# A nanobody against a Eubacteriales helix-turn-helix protein

The nanobody covered a patch of helix and adjoining loop on a helix-turn-helix protein from Eubacteriales, where an exposed phenylalanine sat among acidic and polar side chains. All structures and outcomes here were computed, and none was tested experimentally.

Target sequence: MLDYIVIGSRIRKFRQERGITQEDLAFQVNTSTAYISNIERGIKKPSLQKLAEIADVLHVTVNDFIYISPSTANPNFDRDLQYMISMCTPEKQRKITKNIAEIIKMFLSE

Starting nanobody: QVQLQESGGGLVQAGESLRLSCAASGGTDSIKKMGWFRQAPGKEREFVASITVSDGTTYAMDFVKGRFTISRDNSKNTLYLQMNSLKPEDTAVYYCAASVYFYDGWIDYFKVYWGQGTQVTVSS

Predicted complex (target, then binder):
């Protein structure tokens, strides 16, 4: 069901994108650096509570760690898109809105 | 940029107490969390305790729980670690840490600032 190697690799990716060390993340969620390292390698299976804490620190959602995308050929993309947007933080929704506006501007300027 | 200066380290005998201080300056209004780490010779630096600035919530790792108390004086931007019942295995360089949150227009992230460390030596 859950793939902890995928979950761990996503935690590592989000952390690295933000320039945060394993030590820095451990500080934020009140744990040892070794525990963070073991989560990222898929060796430890963190609780839902711990995943939620890590997600909050990285400004993502637990679903960003666990979601496995269905096929991109889904023709009812509008329903899936609405669901994915509803799981985003207000900050991510604002980023999505900004990106959409830039894309629209490009098409309008031609 | 946040700057951190630790003080209060020294040589003590087992069973005695020390109080470490960490003075924060430079952009301190953006600090969301402060804490203490320690590094014994030949070992990795390890998390000891933290305090959340907004509500004063504290956490301490099990190996120091009941012996060490973290606190903060908001008016002085000073972090404390009261270390009681010290043991030889508490011998380490103790580092103050502070996290600051940013928004860069696209994502939120944080940065952790570190002090230079203060030596604590506990003799048996």
């Amino acid at each position: 069901m859950l793939d902890y190697i995928v979950i761990g690799s996503r935690i590592r990716k989000f952390r690295q994108e933000r320039g945060i060390t394993q030590e820095d993340l451990a500080f934020q969620v009140n744990t040892s650096t070794a525990y963070i390292s073991n989560i990222e390698r898929g060796i430890k299976k963190p609780s839902l509570q711990k995943l939620a804490e890590i997600a909050d620190v990285l400004h993502v959602t637990v679903n960003d760690f666990i979601y496995i995308s269905p096929s991109t050929a889904n023709p009812n993309f509008d329903r899936d898109l609405q669901y994915m947007i509803s799981m985003c933080t207000p900050e991510k929704q604002r980023k999505i809105t900004k990106n959409i506006a830039e894309i629209i501007k490009m098409f309008l300027s031609e | 940029q946040v700057q951190l200066q630790e003080s209060g380290g020294g040589l003590v005998q087992a069973g005695e107490s020390l109080r470490l201080s960490c003075a924060a300056s430079g952009g301190t209004d953006s600090i969301k969390k402060m804490g203490w780490f320690r590094q014994a010779p030949g070992k990795e630096r390890e998390f000891v305790a933290s305090i959340t600035v907004s509500d004063g919530t504290t956490y301490a790792m099990d190996f120091v729980k009941g012996r060490f108390t973290i606190s903060r004086d908001n008016s002085k931007n000073t972090l404390y670690l009261q270390m009681n019942s010290l043991k030889p295995e508490d011998t380490a360089v103790y580092y103050c840490a502070a996290s600051v949150y940013f928004y860069d227009g696209w994502i939120d992230y944080f940065k952790v600032y570190w002090g230079q460390g203060t030596q604590v030596t506990v003799s048996s």

Numbering runs sequentially along each chain, not by an antibody scheme. At the start, the binder's Lys33, Phe37, Phe47, Ser50, Ala97, Ser99 and Val112 surrounded target Phe27, while its CDR3 loop reached toward target Arg18 and His59. Each round edited the reference, the best design so far, and was compared with it.

## Round 1: Tyr103Trp + Tyr109Asn

With Tyr103Trp + Tyr109Asn, the nanobody was predicted to bind better, and this became the reference. In CDR3, Tyr109 had rested against target Arg18, whereas the small amide of Asn109 hydrogen-bonded to that residue's backbone. Position 103 had no lasting contact before or after, making Asn109 the likelier contributor, though it was not tested alone.

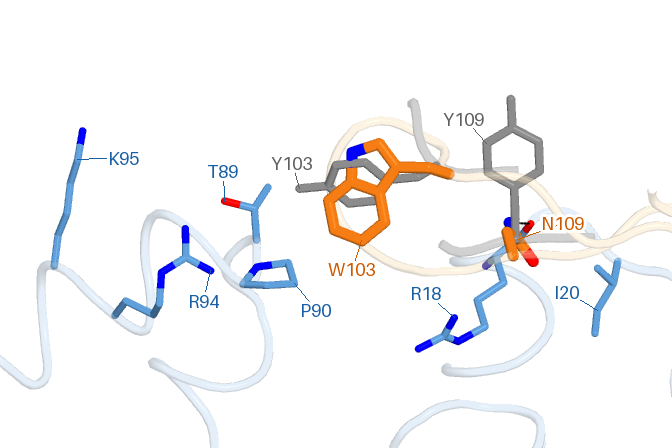
Tyr109Asn and Tyr103Trp with target residues including Arg18 and Ile20; old side chains are gray, new ones orange and target residues blue. In every panel, a dashed line is a polar contact in that particular model; only those that persist from model to model count as bonds in the text.

## Round 2: Gly35Ser + Ser50Gln + Phe110Trp

Gly35Ser + Ser50Gln + Phe110Trp made the modelled interface deteriorate sharply, leaving no reliable pose. Gly35 had grazed target Phe27, Ser50 had hydrogen-bonded to target Asn30, and Phe110 had nestled against target Ile20, Asp24, Gln28 and Val57. Every edit added bulk, so crowding was plausible, but none could be singled out.

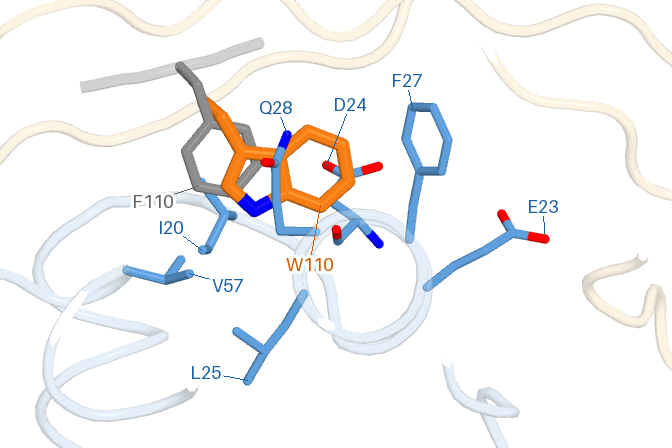
Phe110Trp overlaid on the earlier pose, with target Ile20, Asp24, Gln28 and Val57.

## Round 3: Met34Thr + Asp108Glu

Predicted binding was about the same after Met34Thr + Asp108Glu, and the reference stayed. CDR1 position 34 still only brushed target Phe27. Glu108 kept Asp108's backbone hydrogen bond to target His59, a bond that needs no particular side-chain length.

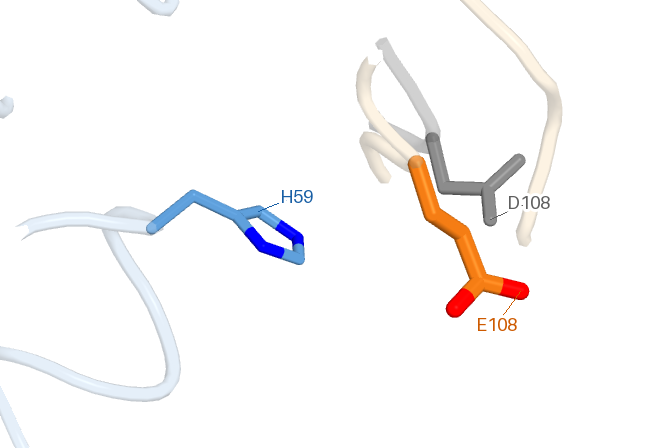
Asp108Glu beside target His59.

## Round 4: Ser99Tyr + Trp106Gln + Asn109Tyr

The Ser99Tyr + Trp106Gln + Asn109Tyr variant was predicted to bind far worse and could not be placed with confidence. Ser99 had touched target Phe27 and hydrogen-bonded to target Gln28, in a space possibly too tight for tyrosine. The edits also replaced Asn109, the partner of target Arg18, and Trp106, which had skimmed target Met87, so the cause was uncertain.

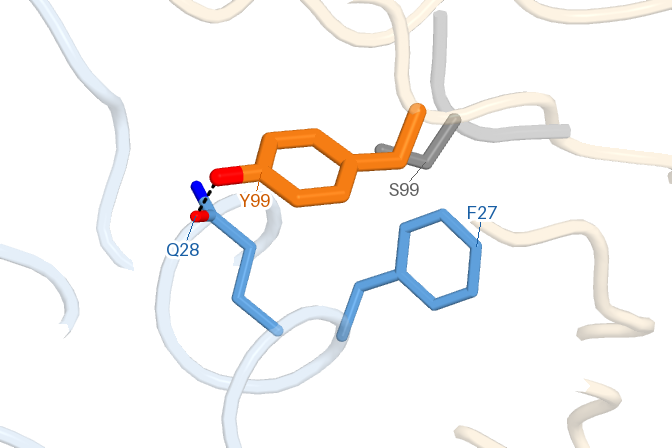
Ser99Tyr with target Phe27 and Gln28.

## Round 5: Asp108Pro

Asp108Pro improved the modelled interface and was carried forward. The backbone hydrogen bond to target His59 gave way to packing by the proline ring, and binder Asn109 took over from Ile107 in leaning on target Arg18. Proline restricts backbone motion, so it may have steadied CDR3 while offering the histidine a nonpolar surface.

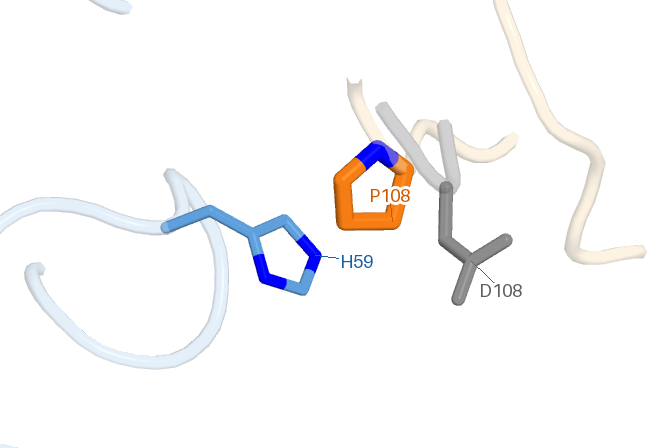
Asp108Pro beside target His59.

## Round 6: Ile107Arg

Ile107Arg left predicted binding essentially unchanged and was not kept. Ile107 had made only glancing contact with target Arg18. The new arginine brought a like charge close to it, and binder Asn109 stopped packing there. Solvent exposure may have softened the repulsion.

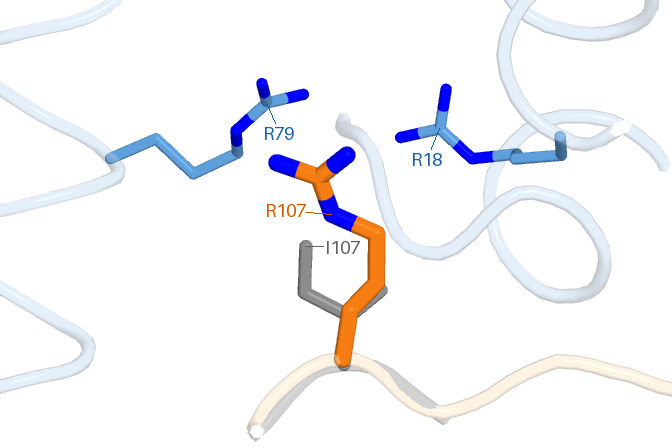
Ile107Arg with target Arg18 and Arg79, the old binder overlaid on the new pose.

## Round 7: Phe102Tyr + Ile107Arg

The modelled interface held level with Phe102Tyr + Ile107Arg, so the reference stood. Neither ring at CDR3 position 102 engaged the target consistently. Arg107 this time packed against target Arg18, as arginines can through their flat guanidinium groups, perhaps offsetting their shared charge.

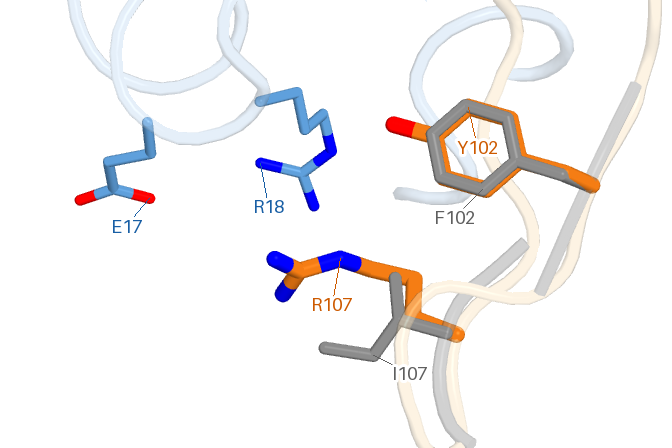
Ile107Arg and Phe102Tyr with target Glu17 and Arg18.

## Round 8: Ser99Thr

Ser99Thr made little difference to predicted binding and was set aside. Threonine preserved the hydrogen bond to target Gln28 and packed on that residue instead of target Phe27, while binder Pro108 gained a backbone hydrogen bond to target Arg18. There was apparently room for an extra methyl group.

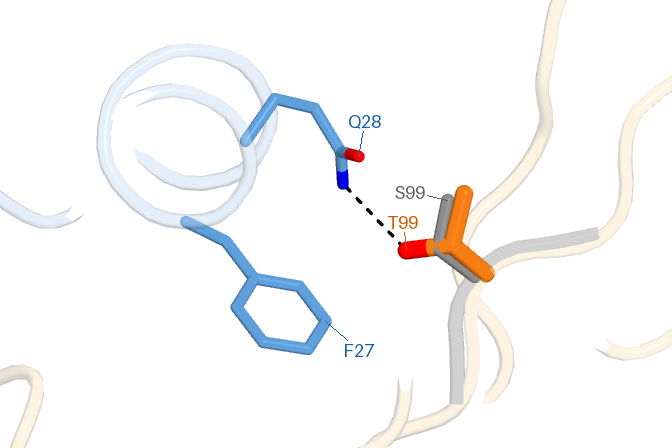
Ser99Thr with target Phe27 and Gln28.

## Round 9: Ser99Arg

With Ser99Arg, the nanobody was predicted to bind far worse, and no dependable pose emerged. This edit came alone, so the loss belonged to position 99. A long, charged side chain probably could not fit where serine had tucked against target Phe27 and bonded to target Gln28.

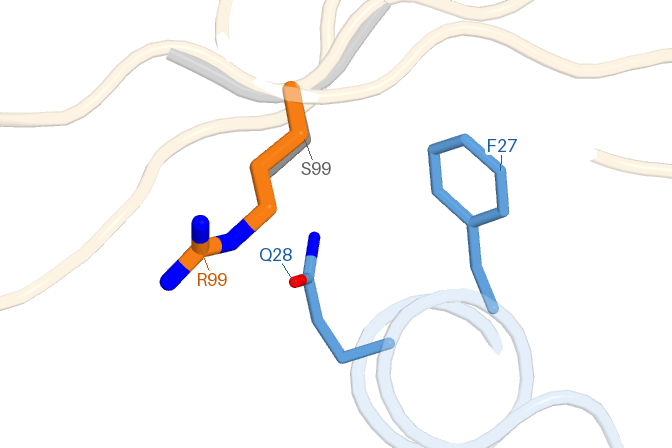
Ser99Arg overlaid on the earlier pose, with target Phe27 and Gln28.

## Round 10: Thr28Ile + Ile107Arg

Thr28Ile + Ile107Arg was predicted to bind about as well as the reference, which remained in place. The binder's position 28, in CDR1, formed no persistent contact as either residue. Arg107 again lay against the like-charged target Arg18 without net benefit.

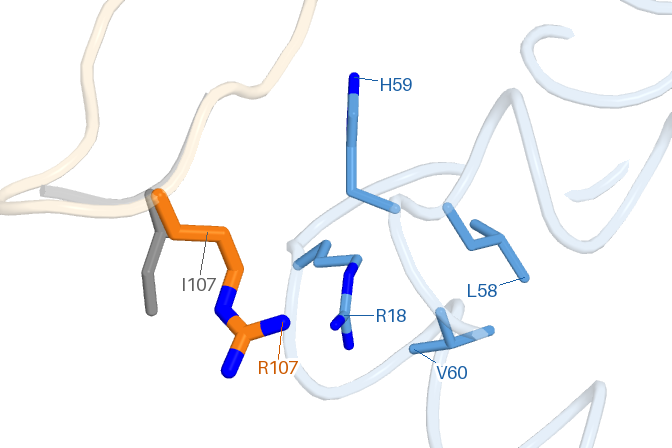
Ile107Arg with target Arg18, Leu58, His59 and Val60.

## Round 11: Lys33Ile + Ser99Tyr + Phe110Tyr

After Lys33Ile + Ser99Tyr + Phe110Tyr, the modelled interface deteriorated severely, with no trustworthy pose. Lys33 had hydrogen-bonded to target Asn30 and the backbone of target Phe27 and Gln28, which an isoleucine side chain cannot do. Tyr99 added bulk beside target Phe27, and Tyr110 brought a hydroxyl toward target Ile20 and Val57. Any of these could have contributed.

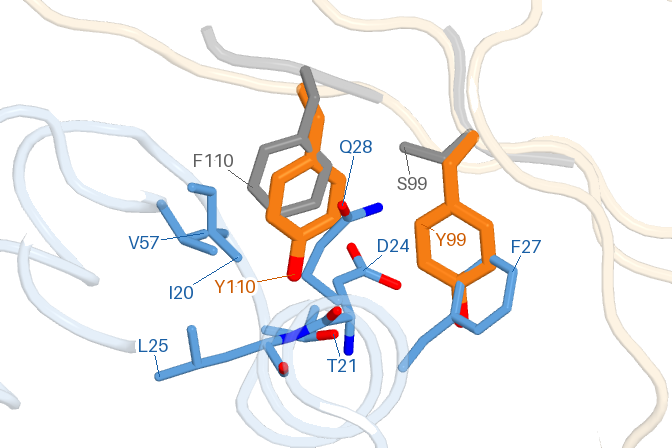
Phe110Tyr and Ser99Tyr overlaid on the earlier pose, with target Ile20, Phe27, Gln28 and Val57.

## Round 12: Met34Val + Tyr59Trp + Asn109Tyr

Met34Val + Tyr59Trp + Asn109Tyr was predicted to bind much worse. Val34 still grazed target Phe27, and CDR2's Trp59 lay on target Asn30 as tyrosine had. Tyr109, however, lost both the hydrogen bond and the packing with target Arg18, while binder Trp106 picked up target Met84. The loss at 109 was the most visible explanation and agreed with round 1, though it was not isolated.

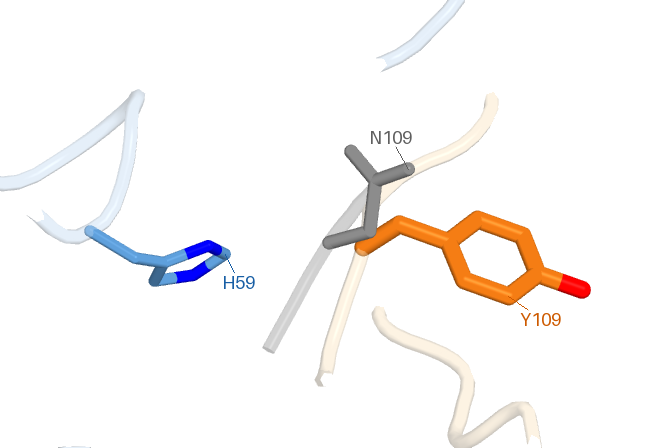
Asn109Tyr with target His59, the old binder overlaid on the new pose.

## Round 13: Tyr101Asp + Ile107Arg + Val112Thr

The modelled interface improved with Tyr101Asp + Ile107Arg + Val112Thr, which became the reference. Val112 had packed on target Asp24 and Phe27; the similarly shaped threonine kept the ring contact and hydrogen-bonded to the aspartate. Asp101 gave up tyrosine's hydrogen bond to target Gln28, but binder Lys32 formed one instead. Arg107 packed on target Arg18 in place of Asn109. Since Arg107 had been neutral alone, the other edits probably mattered more, though their shares were unresolved.

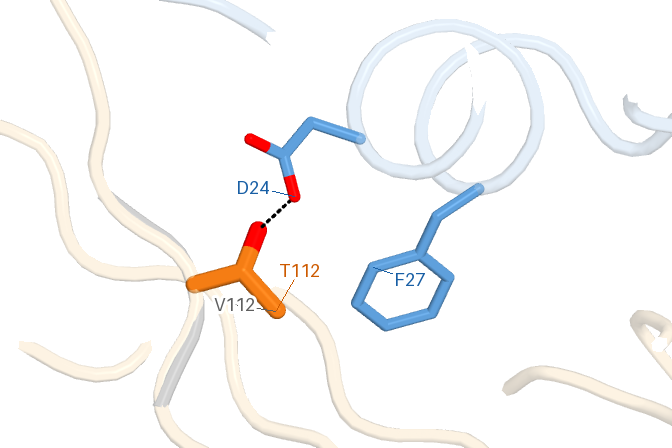
Val112Thr with target Asp24 and Phe27, the old binder overlaid on the new pose.

## Round 14: Asp29Ser + Asp101Glu + Trp103Tyr

Asp29Ser + Asp101Glu + Trp103Tyr brought no appreciable change in predicted binding and was not adopted. None of these positions held a stable target contact before or after. The bond from binder Lys32 to target Gln28 disappeared, suggesting it was dispensable.

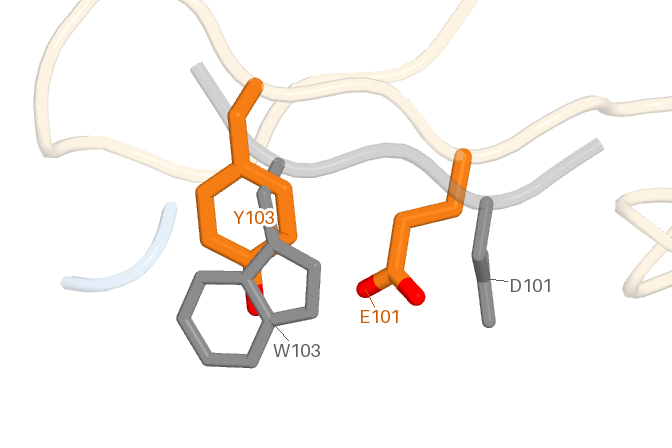
Trp103Tyr and Asp101Glu, with no target residue near enough to draw.

## Round 15: Gly35Leu + Gly105Asn + Pro108Tyr

Predicted binding was far worse with Gly35Leu + Gly105Asn + Pro108Tyr, and the pose became uncertain. Leucine may have crowded target Phe27, which Gly35 had just reached. Replacing Pro108, which had rested on target His59, and Gly105, which had no regular contact, could also have reshaped CDR3.

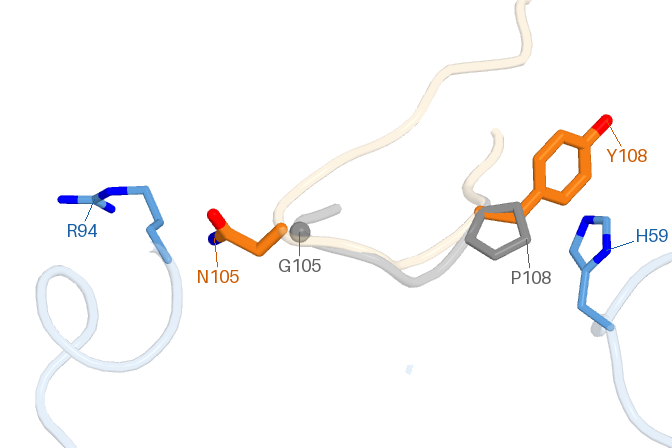
Pro108Tyr and Gly105Asn overlaid on the earlier pose, with target His59 and Arg94.

## Round 16: Ser99Leu + Pro108Gln + Phe110Trp

Ser99Leu + Pro108Gln + Phe110Trp was predicted to bind worse and was dropped. Leu99 packed on target Phe27 and Gln28, but both it and binder Lys32 lost their hydrogen bonds to the glutamine. Trp110 traded target Asp24 for Arg18. Gln108 stayed against target His59 and added a backbone bond to target Arg18, while binder Arg107 bonded to the backbone of target Glu17. These gains seemingly did not repay the losses around target Gln28 or the removal of proline.

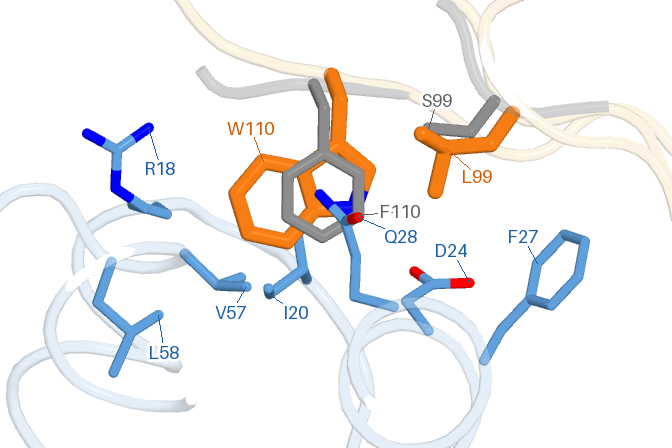
Phe110Trp and Ser99Leu with target Arg18, Ile20, Asp24, Phe27, Gln28 and Val57.

## The final design

The round 13 design was the best overall, carrying Tyr101Asp + Tyr103Trp + Ile107Arg + Asp108Pro + Tyr109Asn + Val112Thr. It was predicted to bind far better than the start, with a confidently modelled interface.

Final nanobody: QVQLQESGGGLVQAGESLRLSCAASGGTDSIKKMGWFRQAPGKEREFVASITVSDGTTYAMDFVKGRFTISRDNSKNTLYLQMNSLKPEDTAVYYCAASVDFWDGWRPNFKTYWGQGTQVTVSS

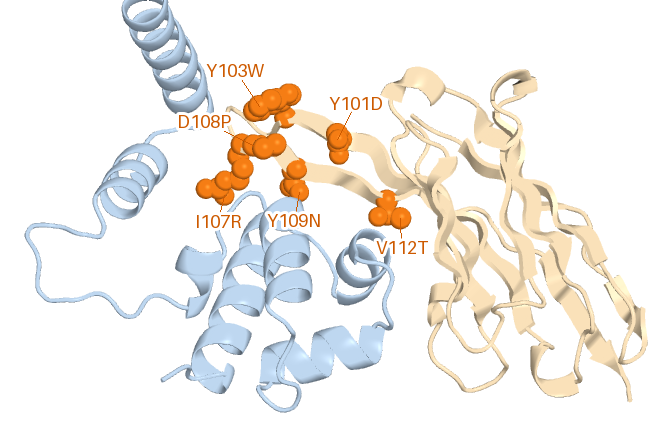
The final complex, with the target pale blue, the binder pale orange and side chains that differ from the start as orange spheres.

## What this target wants

The predictions favored enclosing target Phe27 with the binder's aromatic Phe37 and Phe47 and small residues at 35, 50, 97 and 99. Around that core, binder Lys33 and Ser50 hydrogen-bonded to target Asn30, framework Arg45 formed a salt bridge with target Glu23, and Phe110 covered target Ile20 and Val57.

In CDR3, they favored serine or threonine at 99 for target Gln28 and proline at 108 against target His59. Asparagine at 109 for the backbone of target Arg18 and threonine at 112 for target Asp24 also appeared helpful, though only tested in combination. Positions 28, 29, 102, 103 and 107 tolerated the substitutions tried.

The clearest thing to avoid was arginine at 99. Other large residues there, added bulk at 35, 50 or 110, loss of Lys33 and a return to Tyr109 all accompanied worse predicted binding, but always alongside other edits.